User: How does a binder grip a surface where acidic side chains surround exposed leucine and phenylalanine? The target is the acyl carrier protein of Bombilactobacillus bombi, and the binder is a nanobody.

Target: MTKDEIFEKVKTIIVQQTGISKEKIFLNSNIKNDLNVDSLDIFEVINELEDQFKIRIEDETGIETVGDLVNFVHHQLSIN

Starting nanobody: QVKLEESGGGSVQTGGSLRLTCAASGRTDSVRSYGWFRQAPGKEREFVSGIVASTGWTGYADSVKGRFTISRDNAKNTVDLQMNSLKPEDTAIYYCAAHLYGNRLRGQERYAYWGQGTQVTVSS

In silico complex, binder last:
Amino acid sequence: MTKDEIFEKVKTIIVQQTGISKEKIFLNSNIKNDLNVDSLDIFEVINELEDQFKIRIEDETGIETVGDLVNFVHHQLSIN
Amino acid sequence: QVKLEESGGGSVQTGGSLRLTCAASGRTDSVRSYGWFRQAPGKEREFVSGIVASTGWTGYADSVKGRFTISRDNAKNTVDLQMNSLKPEDTAIYYCAAHLYGNRLRGQERYAYWGQGTQVTVSS
């Protein structure tokens, strides 16, 4: 999958789990600060990402923005 | 159907530790994730910690991160919450809850099954 395709799926997941408007989600959006996603929503977004992409997320270190998350997912798919 | 039963609650002094256990039974293969929630008197119920059934990914509320550890024992079909460095602010009824596959709800409403709750009281 391309990073653009991953970004679109990530946006859809964030909208579904949080109710945030899709038009407010950018690659440089800070997940906690710009999108105001709480700990339960973050937990469930990660859960859905693992399920839809068939990946494991063992360590979230360095993931602060949506773009960081897209890059992480892209990398994880390359090693499967 | 999933049945959840909490145990391990009690009274402890500030700085103490408790271990809560949630025993899950029934159609536990349908569970996507387990969560621990708590409700203090006069407050809204809040998320404490969660664990993804298939991958073991864990999440924590900021207020408990570093002090609480969630874990799962597949053989016993239990989900434990180890609570260390307890504070009076941790006093609440603690609930185990299950989020099933196929549920598209948001927030706490994702969690279709709930235990009866277990009281944790932390004294100064």

Advisor: It has to cover greasy patches without stranding the charges beside them. All structures and binding effects here are computed predictions, not measurements. Numbering runs sequentially along each chain, not by an antibody scheme. The starting nanobody is our working design until a substitution improves on it.

User: What does G50I do in the binder's CDR2?

Advisor: Predicted affinity is much lower. Gly50 only grazes target Phe43, and with isoleucine no reliable binding arrangement emerges. A branched side chain may not fit where glycine had none.

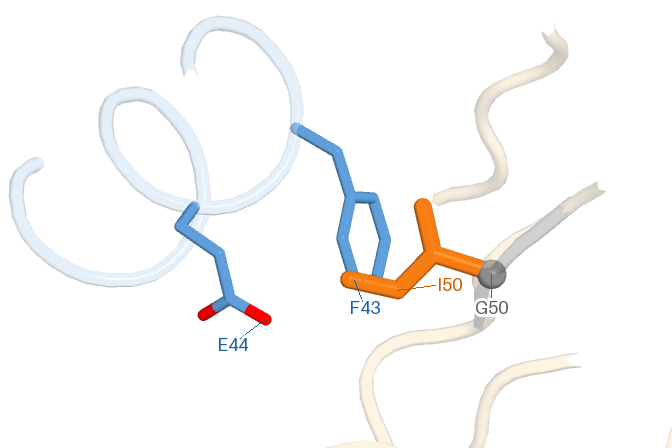
G50I overlaid on the earlier pose near target Phe43 and Glu44, with the old side chain gray, the new one orange and target residues blue. Each close-up shows one of several predicted models, with close polar atoms joined by dashes; the text counts only contacts that most of the models share.

User: And I51W next door?

Advisor: The predicted effect is negative. Either side chain merely brushes target Phe43, but binder Arg106 loses its hydrogen bond to the target's Val15 backbone, and binder Arg110 its salt bridge to target Asp41. The bulky ring may disturb the fit indirectly.

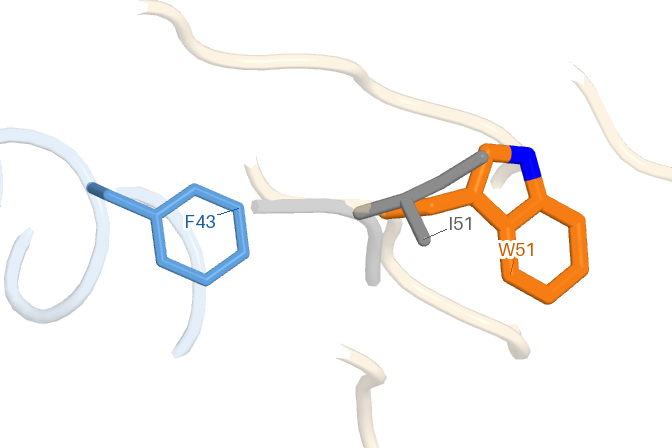
I51W beside target Phe43.

User: What about R32L in CDR1?

Advisor: It lowers predicted affinity. Arg32 forms salt bridges with target Glu48 and Asp51, whereas leucine keeps only the contact with target Asn47. Contacts shift elsewhere too, including a new salt bridge from binder Arg110 to target Glu44, but apparently do not compensate for leaving those acids.

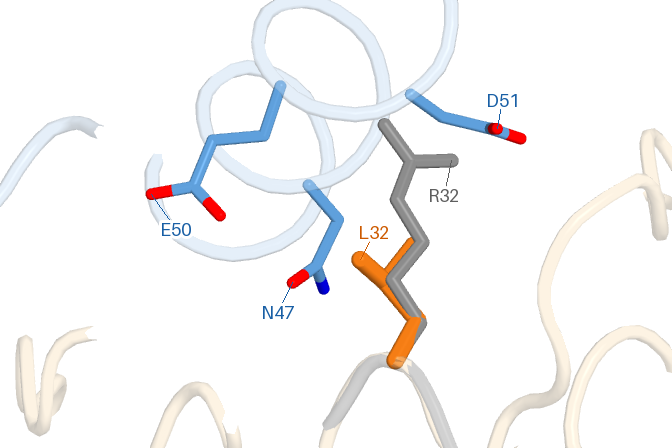
R32L near target Asn47, Glu50 and Asp51, with the old binder overlaid on the new pose.

User: How does R106T fare in CDR3?

Advisor: Predicted affinity is lower. Arg106 hydrogen-bonds to the backbone of target Val15 and Gln16 and lies along Gln17, Thr18 and Gly19. Threonine just skims Gln16, probably being too short to reach the carbonyls at this helix end.

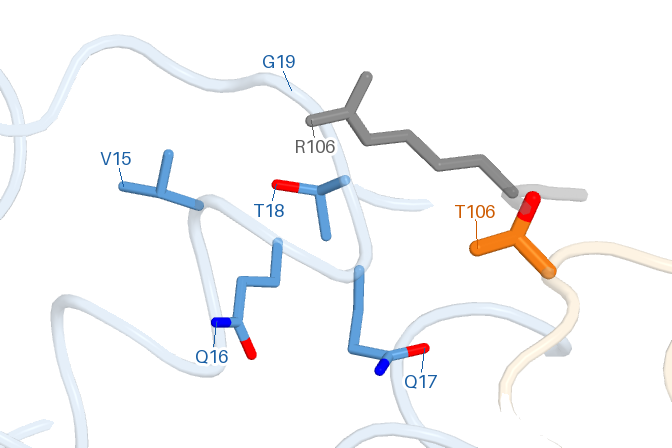
R106T beside target Val15 through Gly19.

User: Suppose Y34F and Y111W come together.

Advisor: The predicted effect is negative, and the pose becomes uncertain. Tyr34 in CDR1 hardly meets target Phe43, while Tyr111 in CDR3 rests against target Leu40 and hydrogen-bonds to Glu44. Losing the Tyr111 hydroxyl could matter, but the substitutions cannot be judged separately.

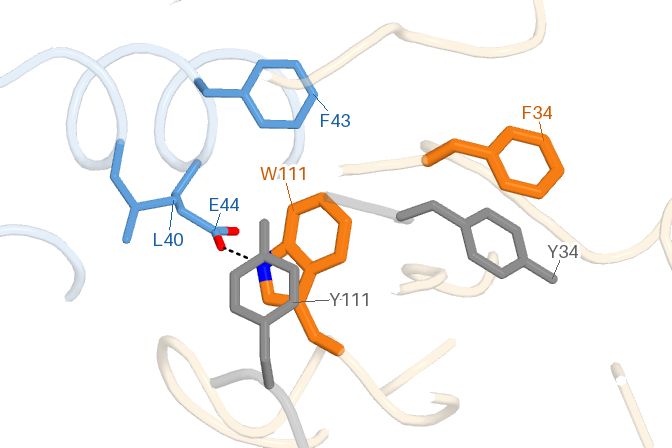
Y111W and Y34F near target Leu40, Phe43 and Glu44.

User: And Y34F with G59S?

Advisor: Predicted affinity falls sharply, with no dependable pose. Gly59 in CDR2, like Tyr34, makes only glancing contact with target Phe43. Serine might crowd that spot, though Y34F could also be responsible.

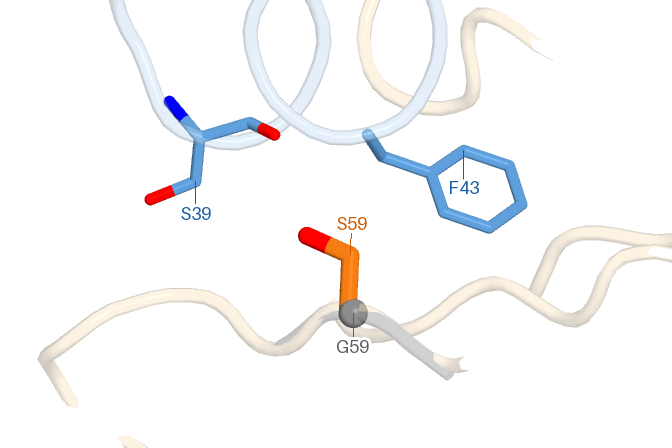
G59S overlaid on the earlier pose near target Ser39 and Phe43.

User: What happens with S33G in CDR1?

Advisor: The predicted effect is strongly negative. Ser33 sits against target Phe43, and the glycine design cannot be placed with confidence. Removing the side chain may both sacrifice that contact and loosen the loop.

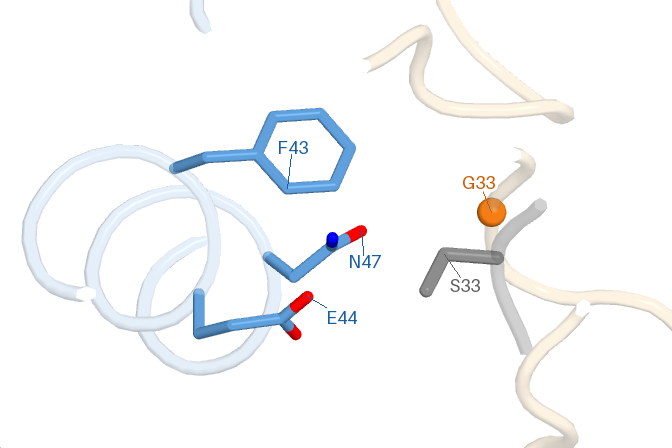
S33G near target Phe43, Glu44 and Asn47.

User: What does Q108K do in CDR3?

Advisor: It gives lower predicted affinity. Glutamine and lysine both make only marginal contact with target Leu40, so the contacts do not explain the loss. The added positive charge finds no acidic partner.

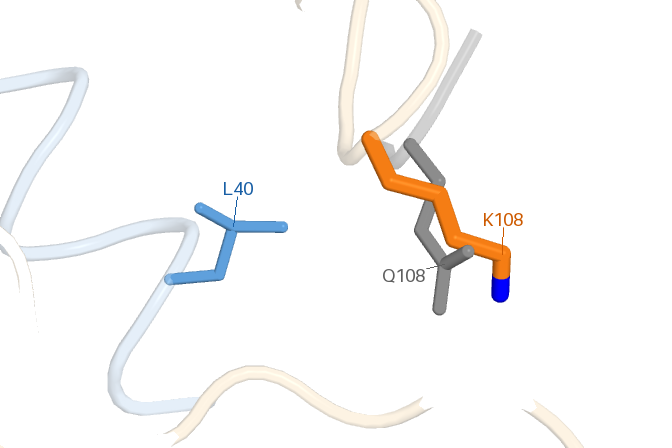
Q108K beside target Leu40.

User: How about R110Y with Y111H, also in CDR3?

Advisor: Predicted affinity is far lower, and no trustworthy pose remains. Arg110 hydrogen-bonds to the side chain and backbone of target Gln17, forms a salt bridge with Asp41 and leans on Glu44. Tyrosine lacks that charge, and histidine is shorter than the Tyr111 that spans target Leu40 and Glu44. Either change could contribute.

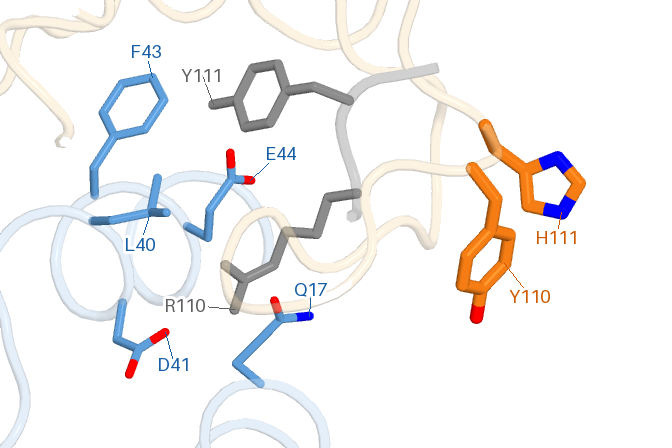
R110Y and Y111H overlaid on the earlier pose near target Gln17, Leu40, Asp41 and Glu44.

User: And T55S in CDR2?

Advisor: The predicted effect is positive, so this becomes the working design. Serine keeps threonine's hydrogen bond to target Glu50, while its close contact moves from Glu50 to target Arg56. Dropping the methyl group may let the hydroxyl settle more comfortably.

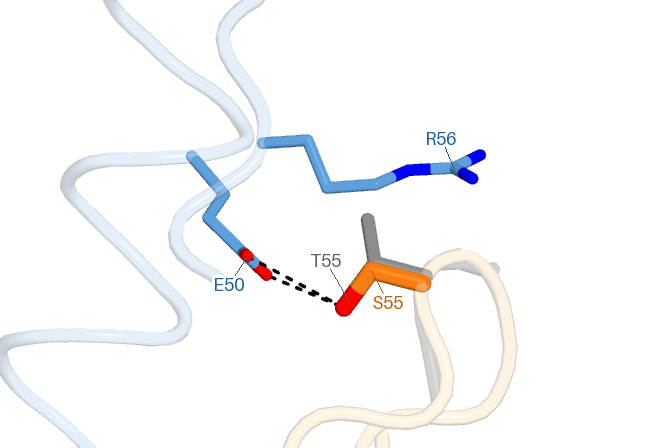
T55S near target Glu50 and Arg56.

User: What follows from adding S33Y and R104Q?

Advisor: A large drop in predicted affinity, with no reliable pose. In the working design, Ser33 touches target Phe43 and hydrogen-bonds to Glu44 and Asn47, a niche that tyrosine may overfill. Arg104 in CDR3 only grazes target Gln16, but its replacement cannot be ruled out as a cause.

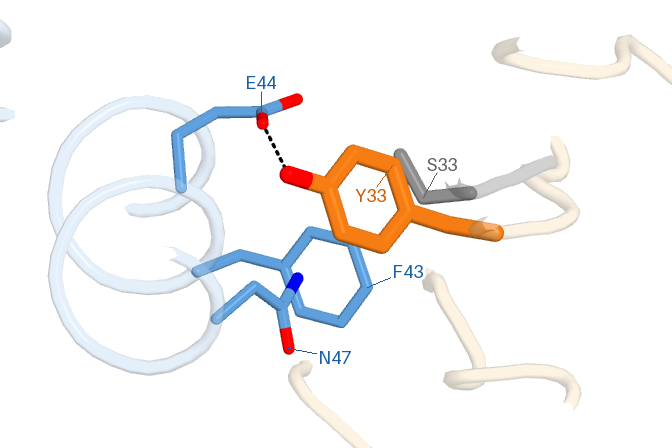
S33Y near target Phe43, Glu44 and Asn47.

User: And R104Y alone?

Advisor: Predicted affinity is again much lower, and the placement is doubtful. Arginine's faint contact with target Gln16 does not account for that. Both replacements at this position remove positive charge, which may matter near an acidic target.

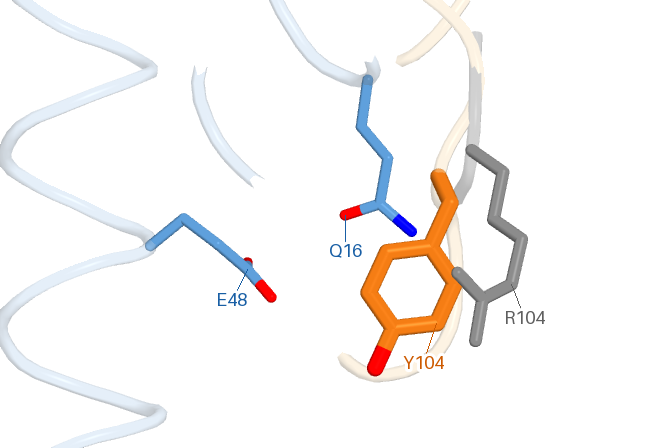
R104Y near target Gln16 and Glu48.

User: What about S54D with R106Y?

Advisor: The pair has a strongly negative predicted effect and yields no convincing pose. Ser54 in CDR2 just brushes target Arg56. Aspartate adds negative charge facing an acidic protein, while tyrosine probably cannot reproduce the bonds from Arg106 to the target's Val15 and Gln16 backbone. Their shares are unresolved.

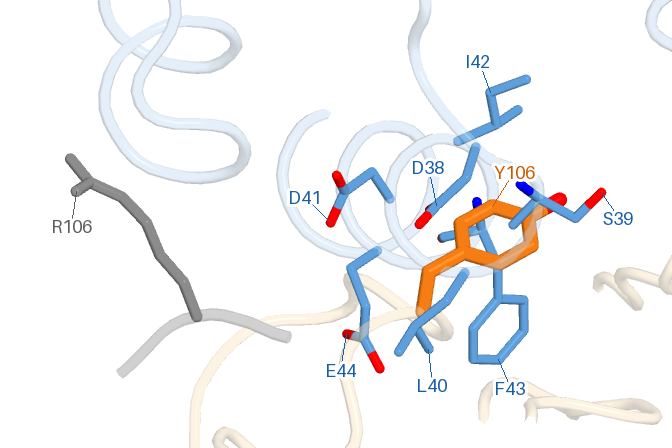
R106Y overlaid on the earlier pose, with target Asp38 through Glu44.

User: How does G107R in CDR3 turn out?

Advisor: Predicted affinity drops steeply. Gly107 lies at the fringe of target Leu40 and Asp41, and with arginine the pose is unresolved. Despite the acid nearby, the loop may need glycine's small size or backbone freedom.

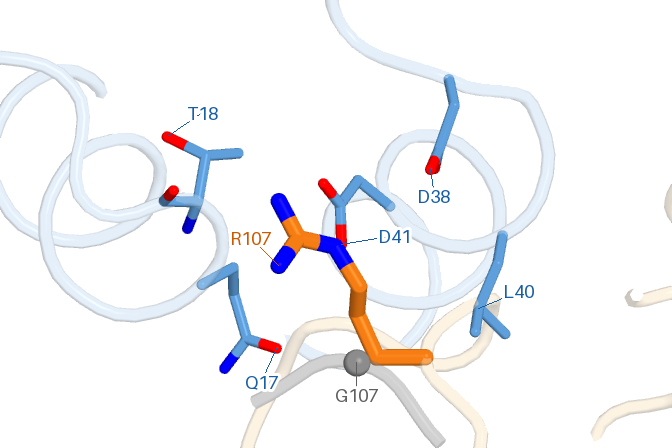
G107R overlaid on the earlier pose near target Asp38, Leu40 and Asp41.

User: What does W57F do in CDR2?

Advisor: Predicted affinity is higher, and W57F joins T55S in the working design. Tryptophan contacts target Phe43, Ile46, Ile57, Glu58 and Glu60 and hydrogen-bonds to the Ile57 backbone. Phenylalanine gives up that bond and, in this model, the Glu60 contact, but keeps the rest. The smaller ring may suit this largely hydrophobic patch better.

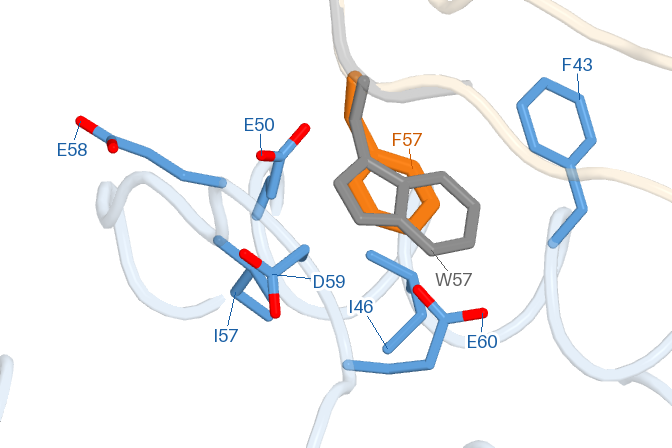
W57F near target Phe43, Ile46, Ile57, Glu58 and Glu60.

User: And R32W together with V52N?

Advisor: The predicted effect is positive, and both enter the working design. Trp32 trades arginine's salt bridges for close contact with target Glu48 and Asp51, stays against Asn47 and hydrogen-bonds to Glu44. In CDR2, Asn52 loses valine's contact with target Phe43 but gains a hydrogen bond to Asn47. Unlike leucine, tryptophan offers a broad face and a donor, which may make up for the charge, though neither substitution can take the credit alone.

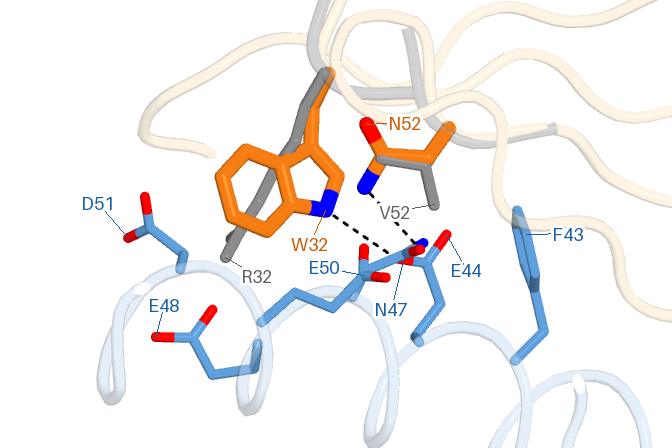
R32W and V52N near target Phe43, Glu44, Asn47, Glu48 and Asp51.

User: What about S55D with R106W?

Advisor: Predicted affinity is far lower, without a credible pose. Ser55 hydrogen-bonds to target Glu50, which aspartate would probably repel. Tryptophan also removes the flexible arginine that bonds to the target's Val15 and Gln16 backbone. Either could be costly.

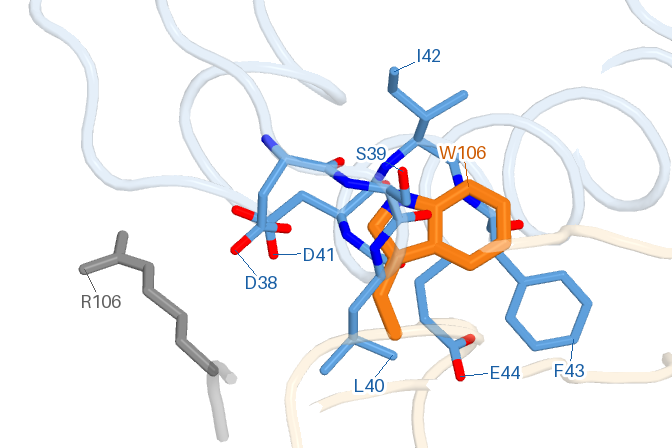
R106W overlaid on the earlier pose, with target Asp38 through Glu44.

User: And S33T?

Advisor: Predicted affinity is essentially unchanged, so the working design keeps serine. Threonine preserves the contact with target Phe43 and the hydrogen bond to Glu44. It also touches target Asn47, but binder Trp32 loses its own bond to Glu44. A small hydroxyl-bearing side chain seems to be what fits here.

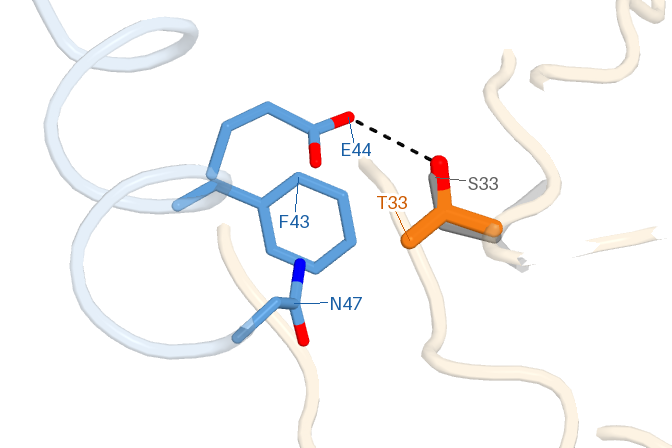
S33T near target Phe43, Glu44 and Asn47.

User: What do G50L and R110W do?

Advisor: Their predicted effect is strongly negative, and the binder has no well-defined placement. Leucine adds bulk near target Phe43, as isoleucine did, while tryptophan cannot replace the salt bridge from Arg110 to target Asp41. The two effects are not separated.

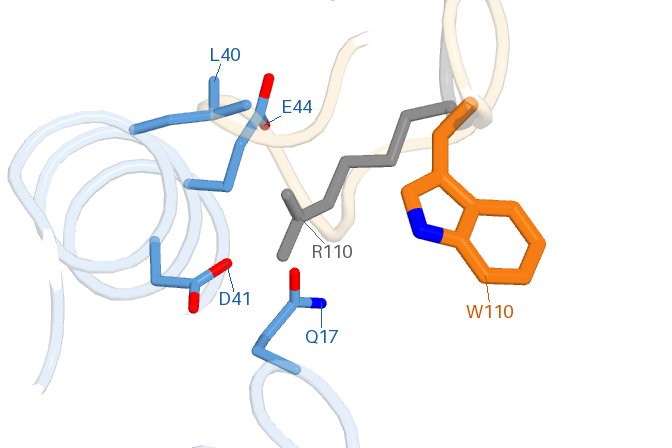
R110W overlaid on the earlier pose near target Gln17, Leu40, Asp41 and Glu44.

User: Which design is best overall?

Advisor: The one carrying R32W, V52N, T55S and W57F. Its predicted affinity is much higher than the starting nanobody's, and its interface is modelled with confidence.

Final nanobody: QVKLEESGGGSVQTGGSLRLTCAASGRTDSVWSYGWFRQAPGKEREFVSGINASSGFTGYADSVKGRFTISRDNAKNTVDLQMNSLKPEDTAIYYCAAHLYGNRLRGQERYAYWGQGTQVTVSS

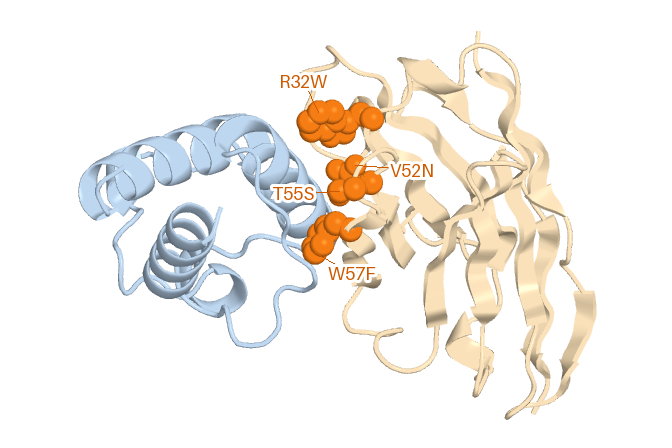
The final complex, with the target pale blue, the binder pale orange and side chains that differ from the start as orange spheres.

User: So what does this target want from a binder?

Advisor: The predictions favor aromatic cover for the hydrophobic center, with hydrogen bond donors around it. Binder Phe57 lies against target Phe43, Ile46 and Ile57, while Tyr111 and the unvaried framework residues Phe37 and Phe47 cover target Leu40.

Around that center, they favor binder Arg106 for the backbone of target Val15 and Gln16, Arg110 for target Gln17 and Asp41, and keeping Arg104. Target Glu44 takes hydrogen bonds from binder Trp32, Ser33, His99 and Tyr111. Binder position 33 suits serine or threonine, position 55 suits serine facing target Glu50, and Trp32 and Asn52 are favored as a pair around target Asn47.

They disfavor bulk at binder Gly50, Ile51 and Gly107, glycine or leucine substitutions like S33G and R32L that strip polar groups, and replacing those CDR3 arginines. Added acids also look unpromising, though they appear only in paired substitutions. Positive charge alone is no remedy on this acidic surface: the predictions favor side chains that fit the space and reach a partner.